# Tuning a minibinder against spermidine N(1)-acetyltransferase

The target is spermidine N(1)-acetyltransferase from Thermaceae.

Target sequence: MTLTGQERVQLRPVDLDDANKIQRWYAEPQVVEYAIIQPFLGYSLSEVQDLIKKWLGRDDRKLYVVKALEQNCDAGLVFLEHIDWKNRAVKIALLIGEPELRGRGLGQAALRSVIQLGCHDWGLHRLGANCLATNQVMIRCLEQVGFVQEGVMREAVLRHGRYQDLRIYSHINELHRTW

Starting binder: MSLLDLYEKVQKELRKIMRKTPSPKQRKVYFKFLDYFADLKFENPDASEEELKKMLDEEFEKAKKELEEIEEEEKKQ

Predicted complex (target, then binder):
Amino acid sequence: MTLTGQERVQLRPVDLDDANKIQRWYAEPQVVEYAIIQPFLGYSLSEVQDLIKKWLGRDDRKLYVVKALEQNCDAGLVFLEHIDWKNRAVKIALLIGEPELRGRGLGQAALRSVIQLGCHDWGLHRLGANCLATNQVMIRCLEQVGFVQEGVMREAVLRHGRYQDLRIYSHINELHRTW
Amino acid sequence: MSLLDLYEKVQKELRKIMRKTPSPKQRKVYFKFLDYFADLKFENPDASEEELKKMLDEEFEKAKKELEEIEEEEKKQ
């Protein structure tokens, strides 16, 4: 911990040994319902391992496991995709995969951790995040940590036979390198 | 290890040298290093990944030395 010993989550890089828990998380109904990024949905263990390698083989992506520090267990994933160093921007996605760890503020803590990573550690200016309009928990988390809605992609996602709107959010680094 | 992985590693090493709330001098060195990495590929379009890693390591060592000197100076105050 470079900043505090009181953070509720830690982001650690994914490794291939995480394939089993990732496969399990993508079998969870709430993950299947609400996850915007579903690269591991419906794959065998060996296929998930190959997909992790493929995902990480791009030079503009990172995948982190969300470690819940109080509970001392792995809780979910943070995706960084399309890291645009020229414009200092990235798109992020988050899921809490363990059902018993939802509703405990870990999603909000993970968002604060990714803001710390992107804005303070990497000097990025803009963090983008999309979520389904029906995902009220994630909407509250995004807004509480300072993401601002920029728009709506109408009926952009088909889930369980229903077209859903996709809200577009961003966090702008307003610290101006003051810390 | 990839260029991005190396960057993440050396950035964390620089943070270990800095105070929890960095001084103005520490911040200047640190953000210069972050900008160096952010522009590295665009400013060196013909460089191989191995060449970029070497350049990053060299800039990291320079930033590390500067941060260590600043920390020593500021401890005397």

Every structure and outcome here is a computer prediction, and none has been measured in the lab.

## 1. Phe37→Ile and Ala38→Ile

The starting binder is our first template, the best design so far on which each mutant is built. Its Phe37 and Ala38, in helix 2, both rest against the target's Trp85. Changing both to isoleucine is disfavored by the calculation, and no reliable binding pose emerges. Branched side chains may fit the flat tryptophan ring less well than an aromatic ring and a small methyl group do.

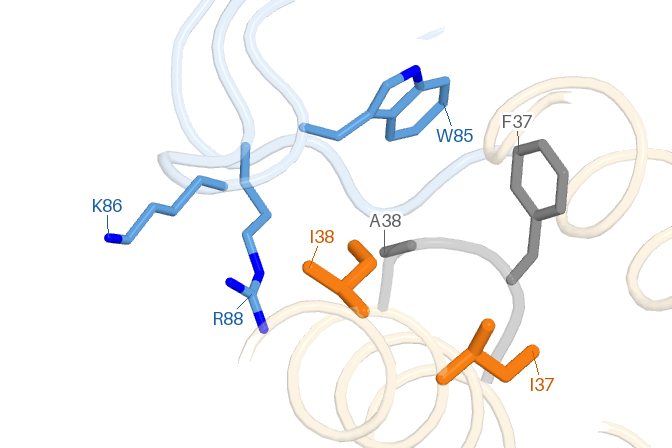
Phe37→Ile and Ala38→Ile beside the target's Trp85, Lys86 and Arg88, with old side chains gray, new ones orange and target residues blue. The close-ups each come from a single predicted structure, whose polar contacts are dashed; the text counts only contacts that most of the models share.

## 2. Phe31→His and Lys41→Asn

In helix 2, Phe31 lies against the target's Arg177 and Trp179, while Lys41 forms a salt bridge with the target's Asp59. The mutant is a large predicted loss, with no dependable pose. Histidine is more polar than phenylalanine and asparagine has no charge, so either contact could suffer.

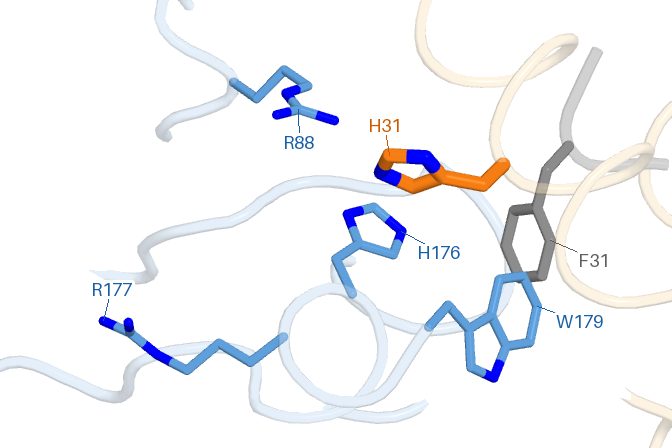
Phe31→His with the target's Arg88, His176, Arg177 and Trp179.

## 3. Tyr30→Arg and Lys41→Arg

Tyr30 hydrogen-bonds to the backbone of the target's Asp121 and touches its Trp179, while Lys41 pairs with its Asp59. Arginine at both positions is predicted to be damaging, and the binder's placement becomes uncertain. Position 41 keeps its charge, which makes the lost aromatic ring the likelier cause, though neither mutation is tested alone.

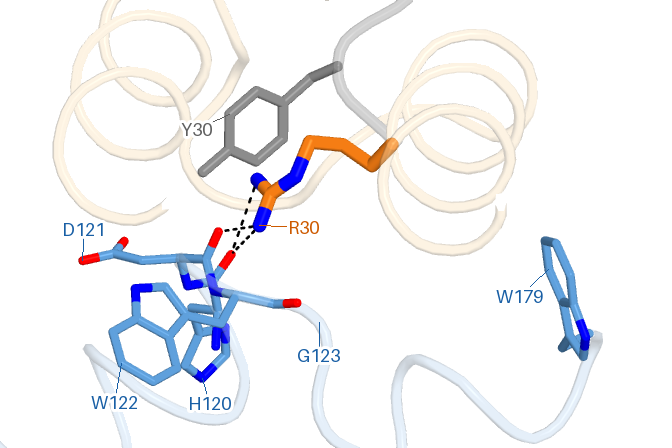
Tyr30→Arg near the target's His120, Asp121, Trp122 and Trp179.

## 4. Glu8→Ser and Pro24→Glu

Glu8, in helix 1, makes a salt bridge with the target's Lys62, hydrogen-bonds to its Tyr64, and leans on both Tyr64 and Trp122. Pro24, in helix 2, has no lasting contact. The calculation favors this mutant, which becomes the template.

The pose shifts. Ser8 now sits against the target's Asp121 and hydrogen-bonds to its backbone. The binder's Tyr7 and Gln11 gain hydrogen bonds to the backbone of the target's Trp122 and His120, respectively, and its Lys12 meets His120. In exchange, the binder's Leu4 and Asp5 leave the target's Lys62, and Tyr7 leaves Trp85. A short serine may let helix 1 settle closer to the target's backbone. Glu24 makes no steady contact, but could contribute through the binder's own fold.

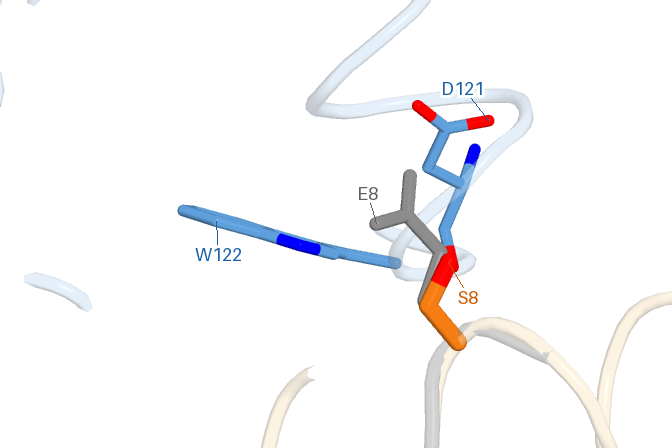
Glu8→Ser by the target's Asp121 and Trp122, with the old binder laid onto the new pose.

## 5. Ser8→Lys and Lys12→Leu

Ser8 hydrogen-bonds to the backbone of the target's Asp121, while Lys12 forms a salt bridge with that aspartate and touches the target's His120. The result is a predicted loss. Lys8 takes over the salt bridge but lacks the backbone bond, and Leu12 keeps only the His120 contact. The binder's Tyr7 regains the target's Trp85, while its Arg15 loses Leu175. The backbone bond may be worth more at position 8 than a charge pair.

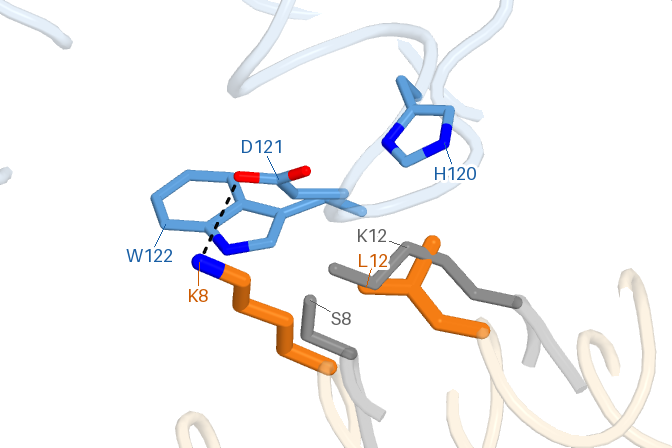
Ser8→Lys and Lys12→Leu beside the target's His120, Asp121 and Trp122.

## 6. Leu4→Ala and Arg15→Lys

In helix 1, Leu4 nestles against the target's Trp85 and Trp122. Arg15 touches the target's His120 and Leu175 and hydrogen-bonds to the His120 backbone. The calculation disfavors the pair. Lys15 keeps that bond and moves to the target's Trp179, but Ala4 only grazes the tryptophans that leucine covered. Elsewhere, the binder's Tyr7 picks up Trp85 and its Ser8 loses its packing against Asp121. Reduced hydrophobic contact at position 4 is a plausible cause.

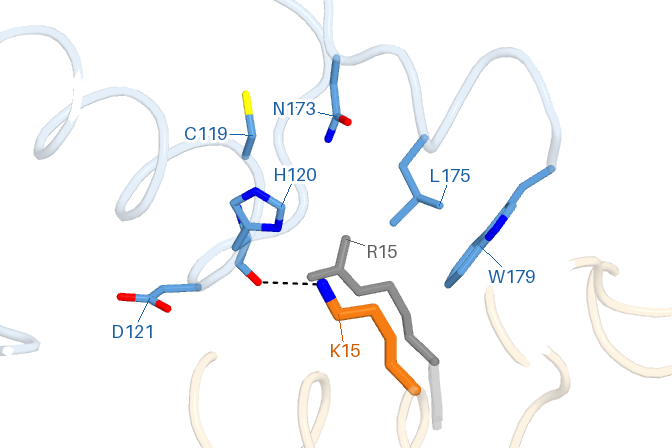
Arg15→Lys with the target's His120, Leu175 and Trp179 among its surroundings.

## 7. Phe31→Leu and Leu34→Asp

In the current template, Phe31 contacts the target's Arg88, His176 and Trp179, and Leu34 also lies along Arg88. These mutations are predicted to be highly damaging, leaving no trustworthy pose. Aspartate might seem a good partner for arginine, but it removes hydrophobic surface and is poor at supporting a helix. Losing the ring at 31 may add to the cost.

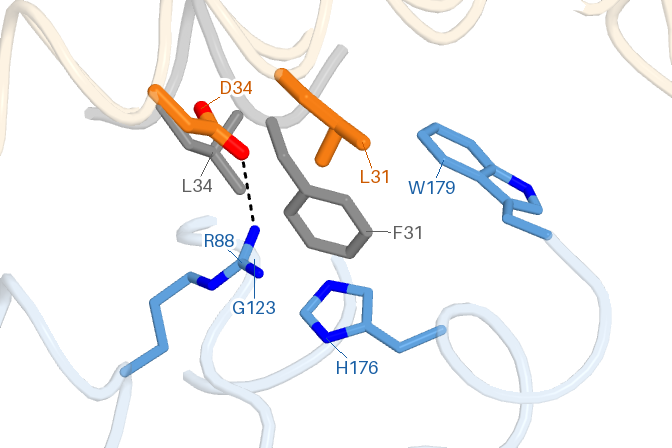
Phe31→Leu and Leu34→Asp facing the target's Arg88, His176 and Trp179.

## 8. Leu4→Phe and Phe37→His

Leu4 touches the target's Trp85 and Trp122, and Phe37 also meets Trp85. The calculation strongly disfavors this mutant and cannot place it with confidence. Phenylalanine may be too bulky at position 4, or histidine too polar at 37.

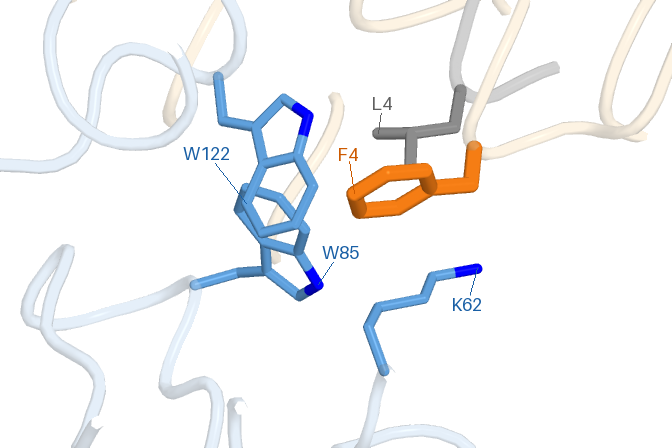
Leu4→Phe near the target's Lys62, Trp85 and Trp122.

## 9. Lys12→Asp and Arg27→Ala

Lys12 lies by the target's His120 and pairs with its Asp121, while Arg27, in helix 2, rests on the target's Trp179. A large predicted loss follows, with the pose unresolved. Asp12 would bring a negative charge near Asp121, probably turning attraction into repulsion, and Ala27 may be too short to cover the tryptophan.

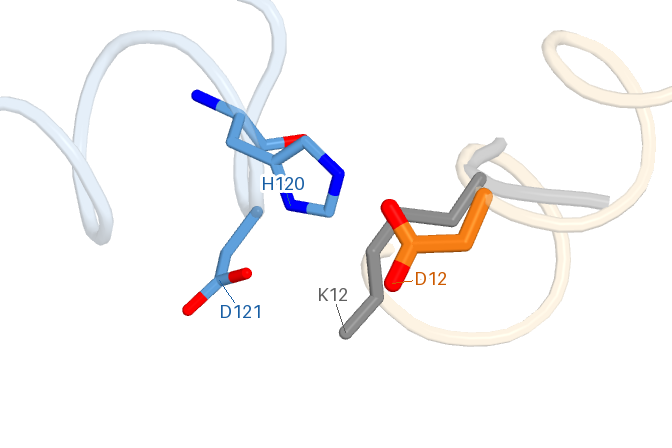
Lys12→Asp by the target's His120 and Asp121, with the mutant laid onto the template's pose.

## 10. Tyr7→Trp and Ala38→Glu

Tyr7 sits against the target's Trp122 and hydrogen-bonds to its backbone. Ala38 tucks against the target's Trp85 and Lys86. This combination is heavily disfavored by the calculation, and no convincing pose appears. Tryptophan lacks tyrosine's hydroxyl, while glutamate may crowd a spot sized for alanine, despite the nearby lysine.

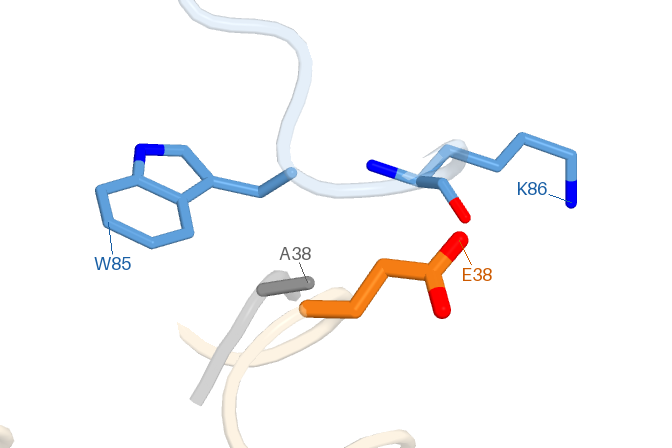
Ala38→Glu beside the target's Trp85 and Lys86.

## 11. Tyr7→Phe and Phe37→Met

Tyr7 engages the target's Trp122, backbone included, and Phe37 contacts the target's Trp85. Together, the mutations are predicted to be very damaging, and the pose is unreliable. Both are chemically modest, but one removes the hydroxyl that presumably makes the backbone bond, and the other trades a rigid ring for a flexible chain.

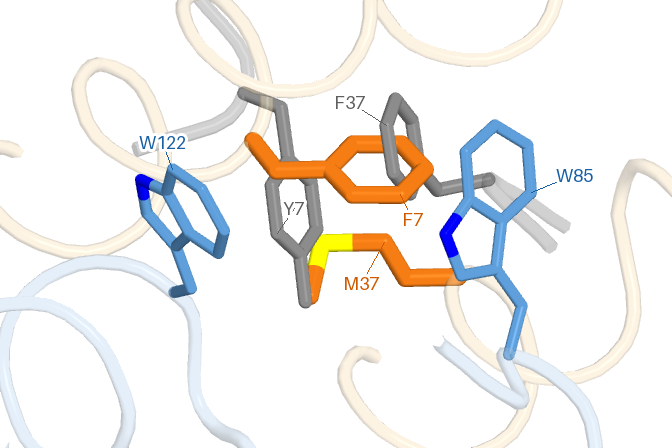
Tyr7→Phe and Phe37→Met with the target's Trp85 and Trp122.

## 12. Tyr7→Arg and Asp39→Ala

Here Tyr7, the partner of the target's Trp122, changes along with Asp39, which forms a salt bridge from helix 2 to the target's Lys86. The predicted loss is large, with no settled pose. Alanine cannot keep the salt bridge, and arginine may not reproduce tyrosine's ring packing and hydrogen-bond geometry.

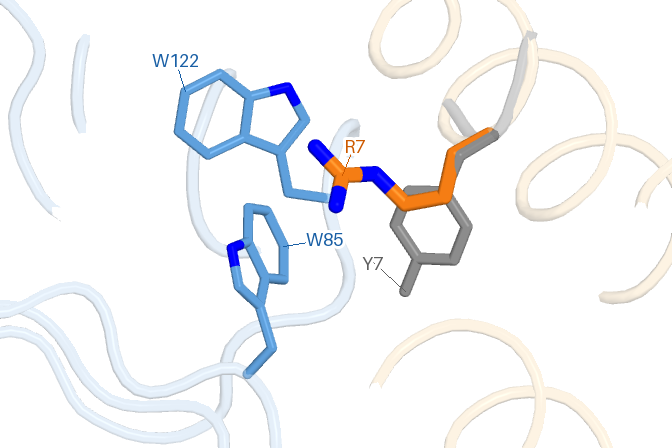
Tyr7→Arg near the target's Trp85 and Trp122, with the mutant laid onto the template's pose.

## 13. Arg15→Leu and Arg27→Gln

Arg15 touches the target's Leu175 and His120, bonding to the latter's backbone, and Arg27 lies on the target's Trp179. The mutant is predicted to be advantageous and becomes the template.

Leu15 gives up the arginine's contacts for Trp179, which Gln27 still touches. The binder's Ser8 no longer packs against the target's Asp121 but keeps its hydrogen bond. Lysine at 15 also reached Trp179 in mutant 6, so contact alone is no guarantee. Uncharged side chains may suit this ring's surroundings better, although the two mutations share the credit.

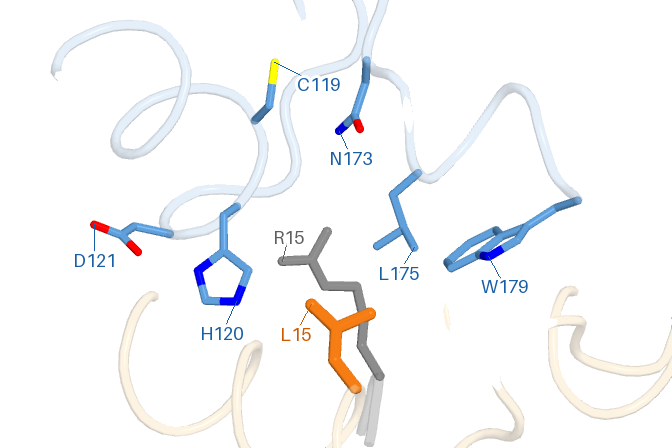
Arg15→Leu with the target's His120, Leu175 and Trp179 among its surroundings.

## 14. Tyr30→Arg and Phe37→Tyr

Tyr30 now contacts the target's Trp179, and Phe37 remains on the target's Trp85. The calculation strongly disfavors these changes and finds no firm pose. Arginine at 30 was also part of a predicted loss in mutant 3, but the added hydroxyl at 37 could be a problem too.

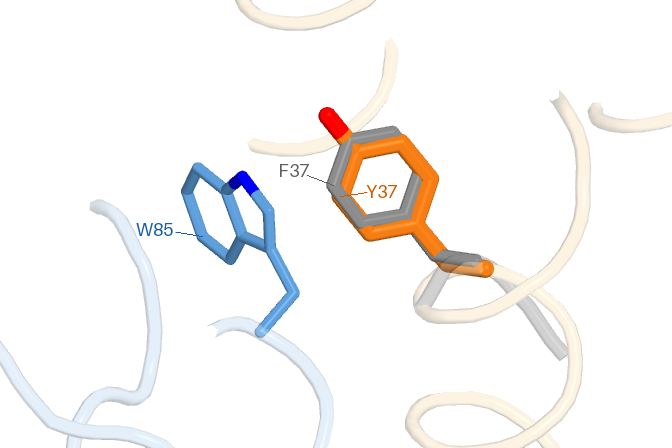
Phe37→Tyr beside the target's Trp85, with the mutant laid onto the template's pose.

## 15. Lys12→Val and Phe37→Tyr

Lys12 touches the target's His120 and forms a salt bridge with its Asp121, while Phe37 meets the target's Trp85. The outcome is a large predicted loss. The binder shifts, and neither Val12 nor Tyr37 holds a steady contact. Since Tyr37 is shared with mutant 14, its hydroxyl may be hard to accommodate, though this mutant also drops a salt bridge.

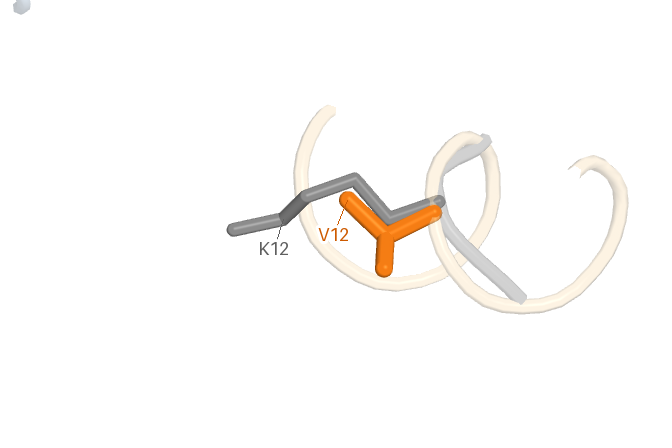
Lys12→Val, with the old binder laid onto the new pose and no target residue close enough to draw.

## 16. Ser8→Tyr and Lys20→Asp

Ser8 hydrogen-bonds to the backbone of the target's Asp121, and Lys20, in the loop between helices 1 and 2, only brushes the target's Thr178 and Trp179. The pair is predicted to be severely damaging, with no credible pose. Tyrosine is probably too large for serine's place, though the charge reversal at 20 may also matter.

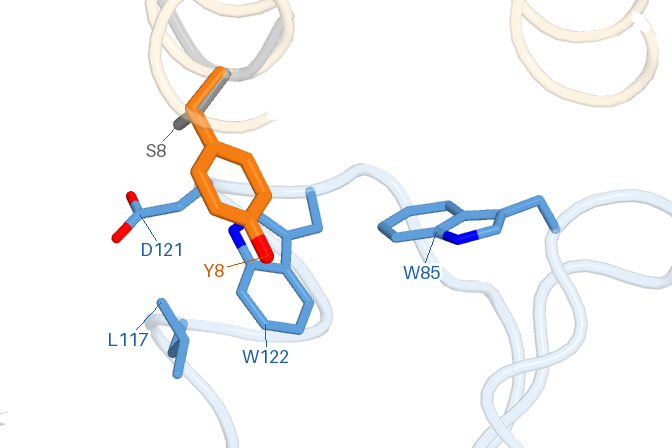
Ser8→Tyr near the target's Trp85, Leu117, Asp121 and Trp122, with the mutant laid onto the template's pose.

## 17. Lys12→Val and Phe42→Glu

Lys12 contacts the target's His120 and pairs with its Asp121, while Phe42, in helix 2, has no stable contact in this template. The mutant is a predicted gain and is carried forward.

Val12 keeps the His120 contact without the salt bridge, and Glu42 forms a new one with the target's Lys86. Replacing an idle hydrophobic ring with a complementary charge plausibly helps. Val12 can evidently belong to a favored design, which points to Tyr37 as the likelier problem in mutant 15.

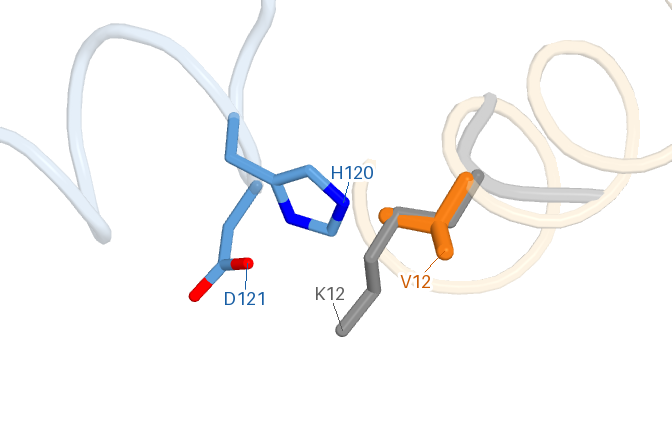
Lys12→Val beside the target's His120 and Asp121.

## What this target wants

Mutant 17 is the best design overall, a large predicted gain over the start, with a confidently modelled interface. It carries Glu8→Ser, Lys12→Val, Arg15→Leu, Pro24→Glu, Arg27→Gln and Phe42→Glu.

Final binder: MSLLDLYSKVQVELLKIMRKTPSEKQQKVYFKFLDYFADLKEENPDASEEELKKMLDEEFEKAKKELEEIEEEEKKQ

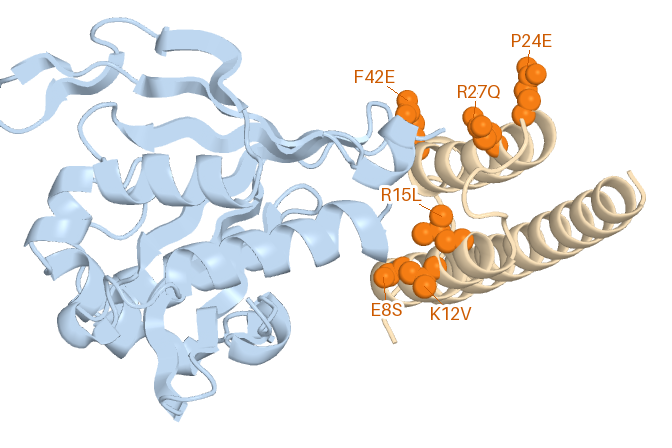
The final complex, with the target pale blue, the binder pale orange and side chains that differ from the start shown as orange spheres.

Mutations always came in pairs, so preferences at single positions are inferences. The predictions favor covering the target's tryptophans with well-fitted, largely nonpolar side chains. The binder's Leu4 and Tyr7 meet Trp85 and Trp122, its Phe37 and small Ala38 meet Trp85, and its Leu15, Met18, Pro22, Gln27, Tyr30 and Phe31 surround Trp179.

They also favor hydrogen bonds from the binder's Tyr7, Ser8 and Gln11 to the target's backbone from His120 to Trp122, with Val12 against His120. Along helix 2, Phe31 and Leu34 pack against the target's Arg88, and charges are matched: the binder's Asp35 with Arg88, Lys41 with Asp59, and Glu42 with Lys86.

The predictions argue against replacing the binder's aromatic residues at 7, 30, 31 and 37, even with close relatives where those were tried. They also discourage enlarging Ser8 or Ala38, resizing Leu4, and putting aspartate at 12 or 34.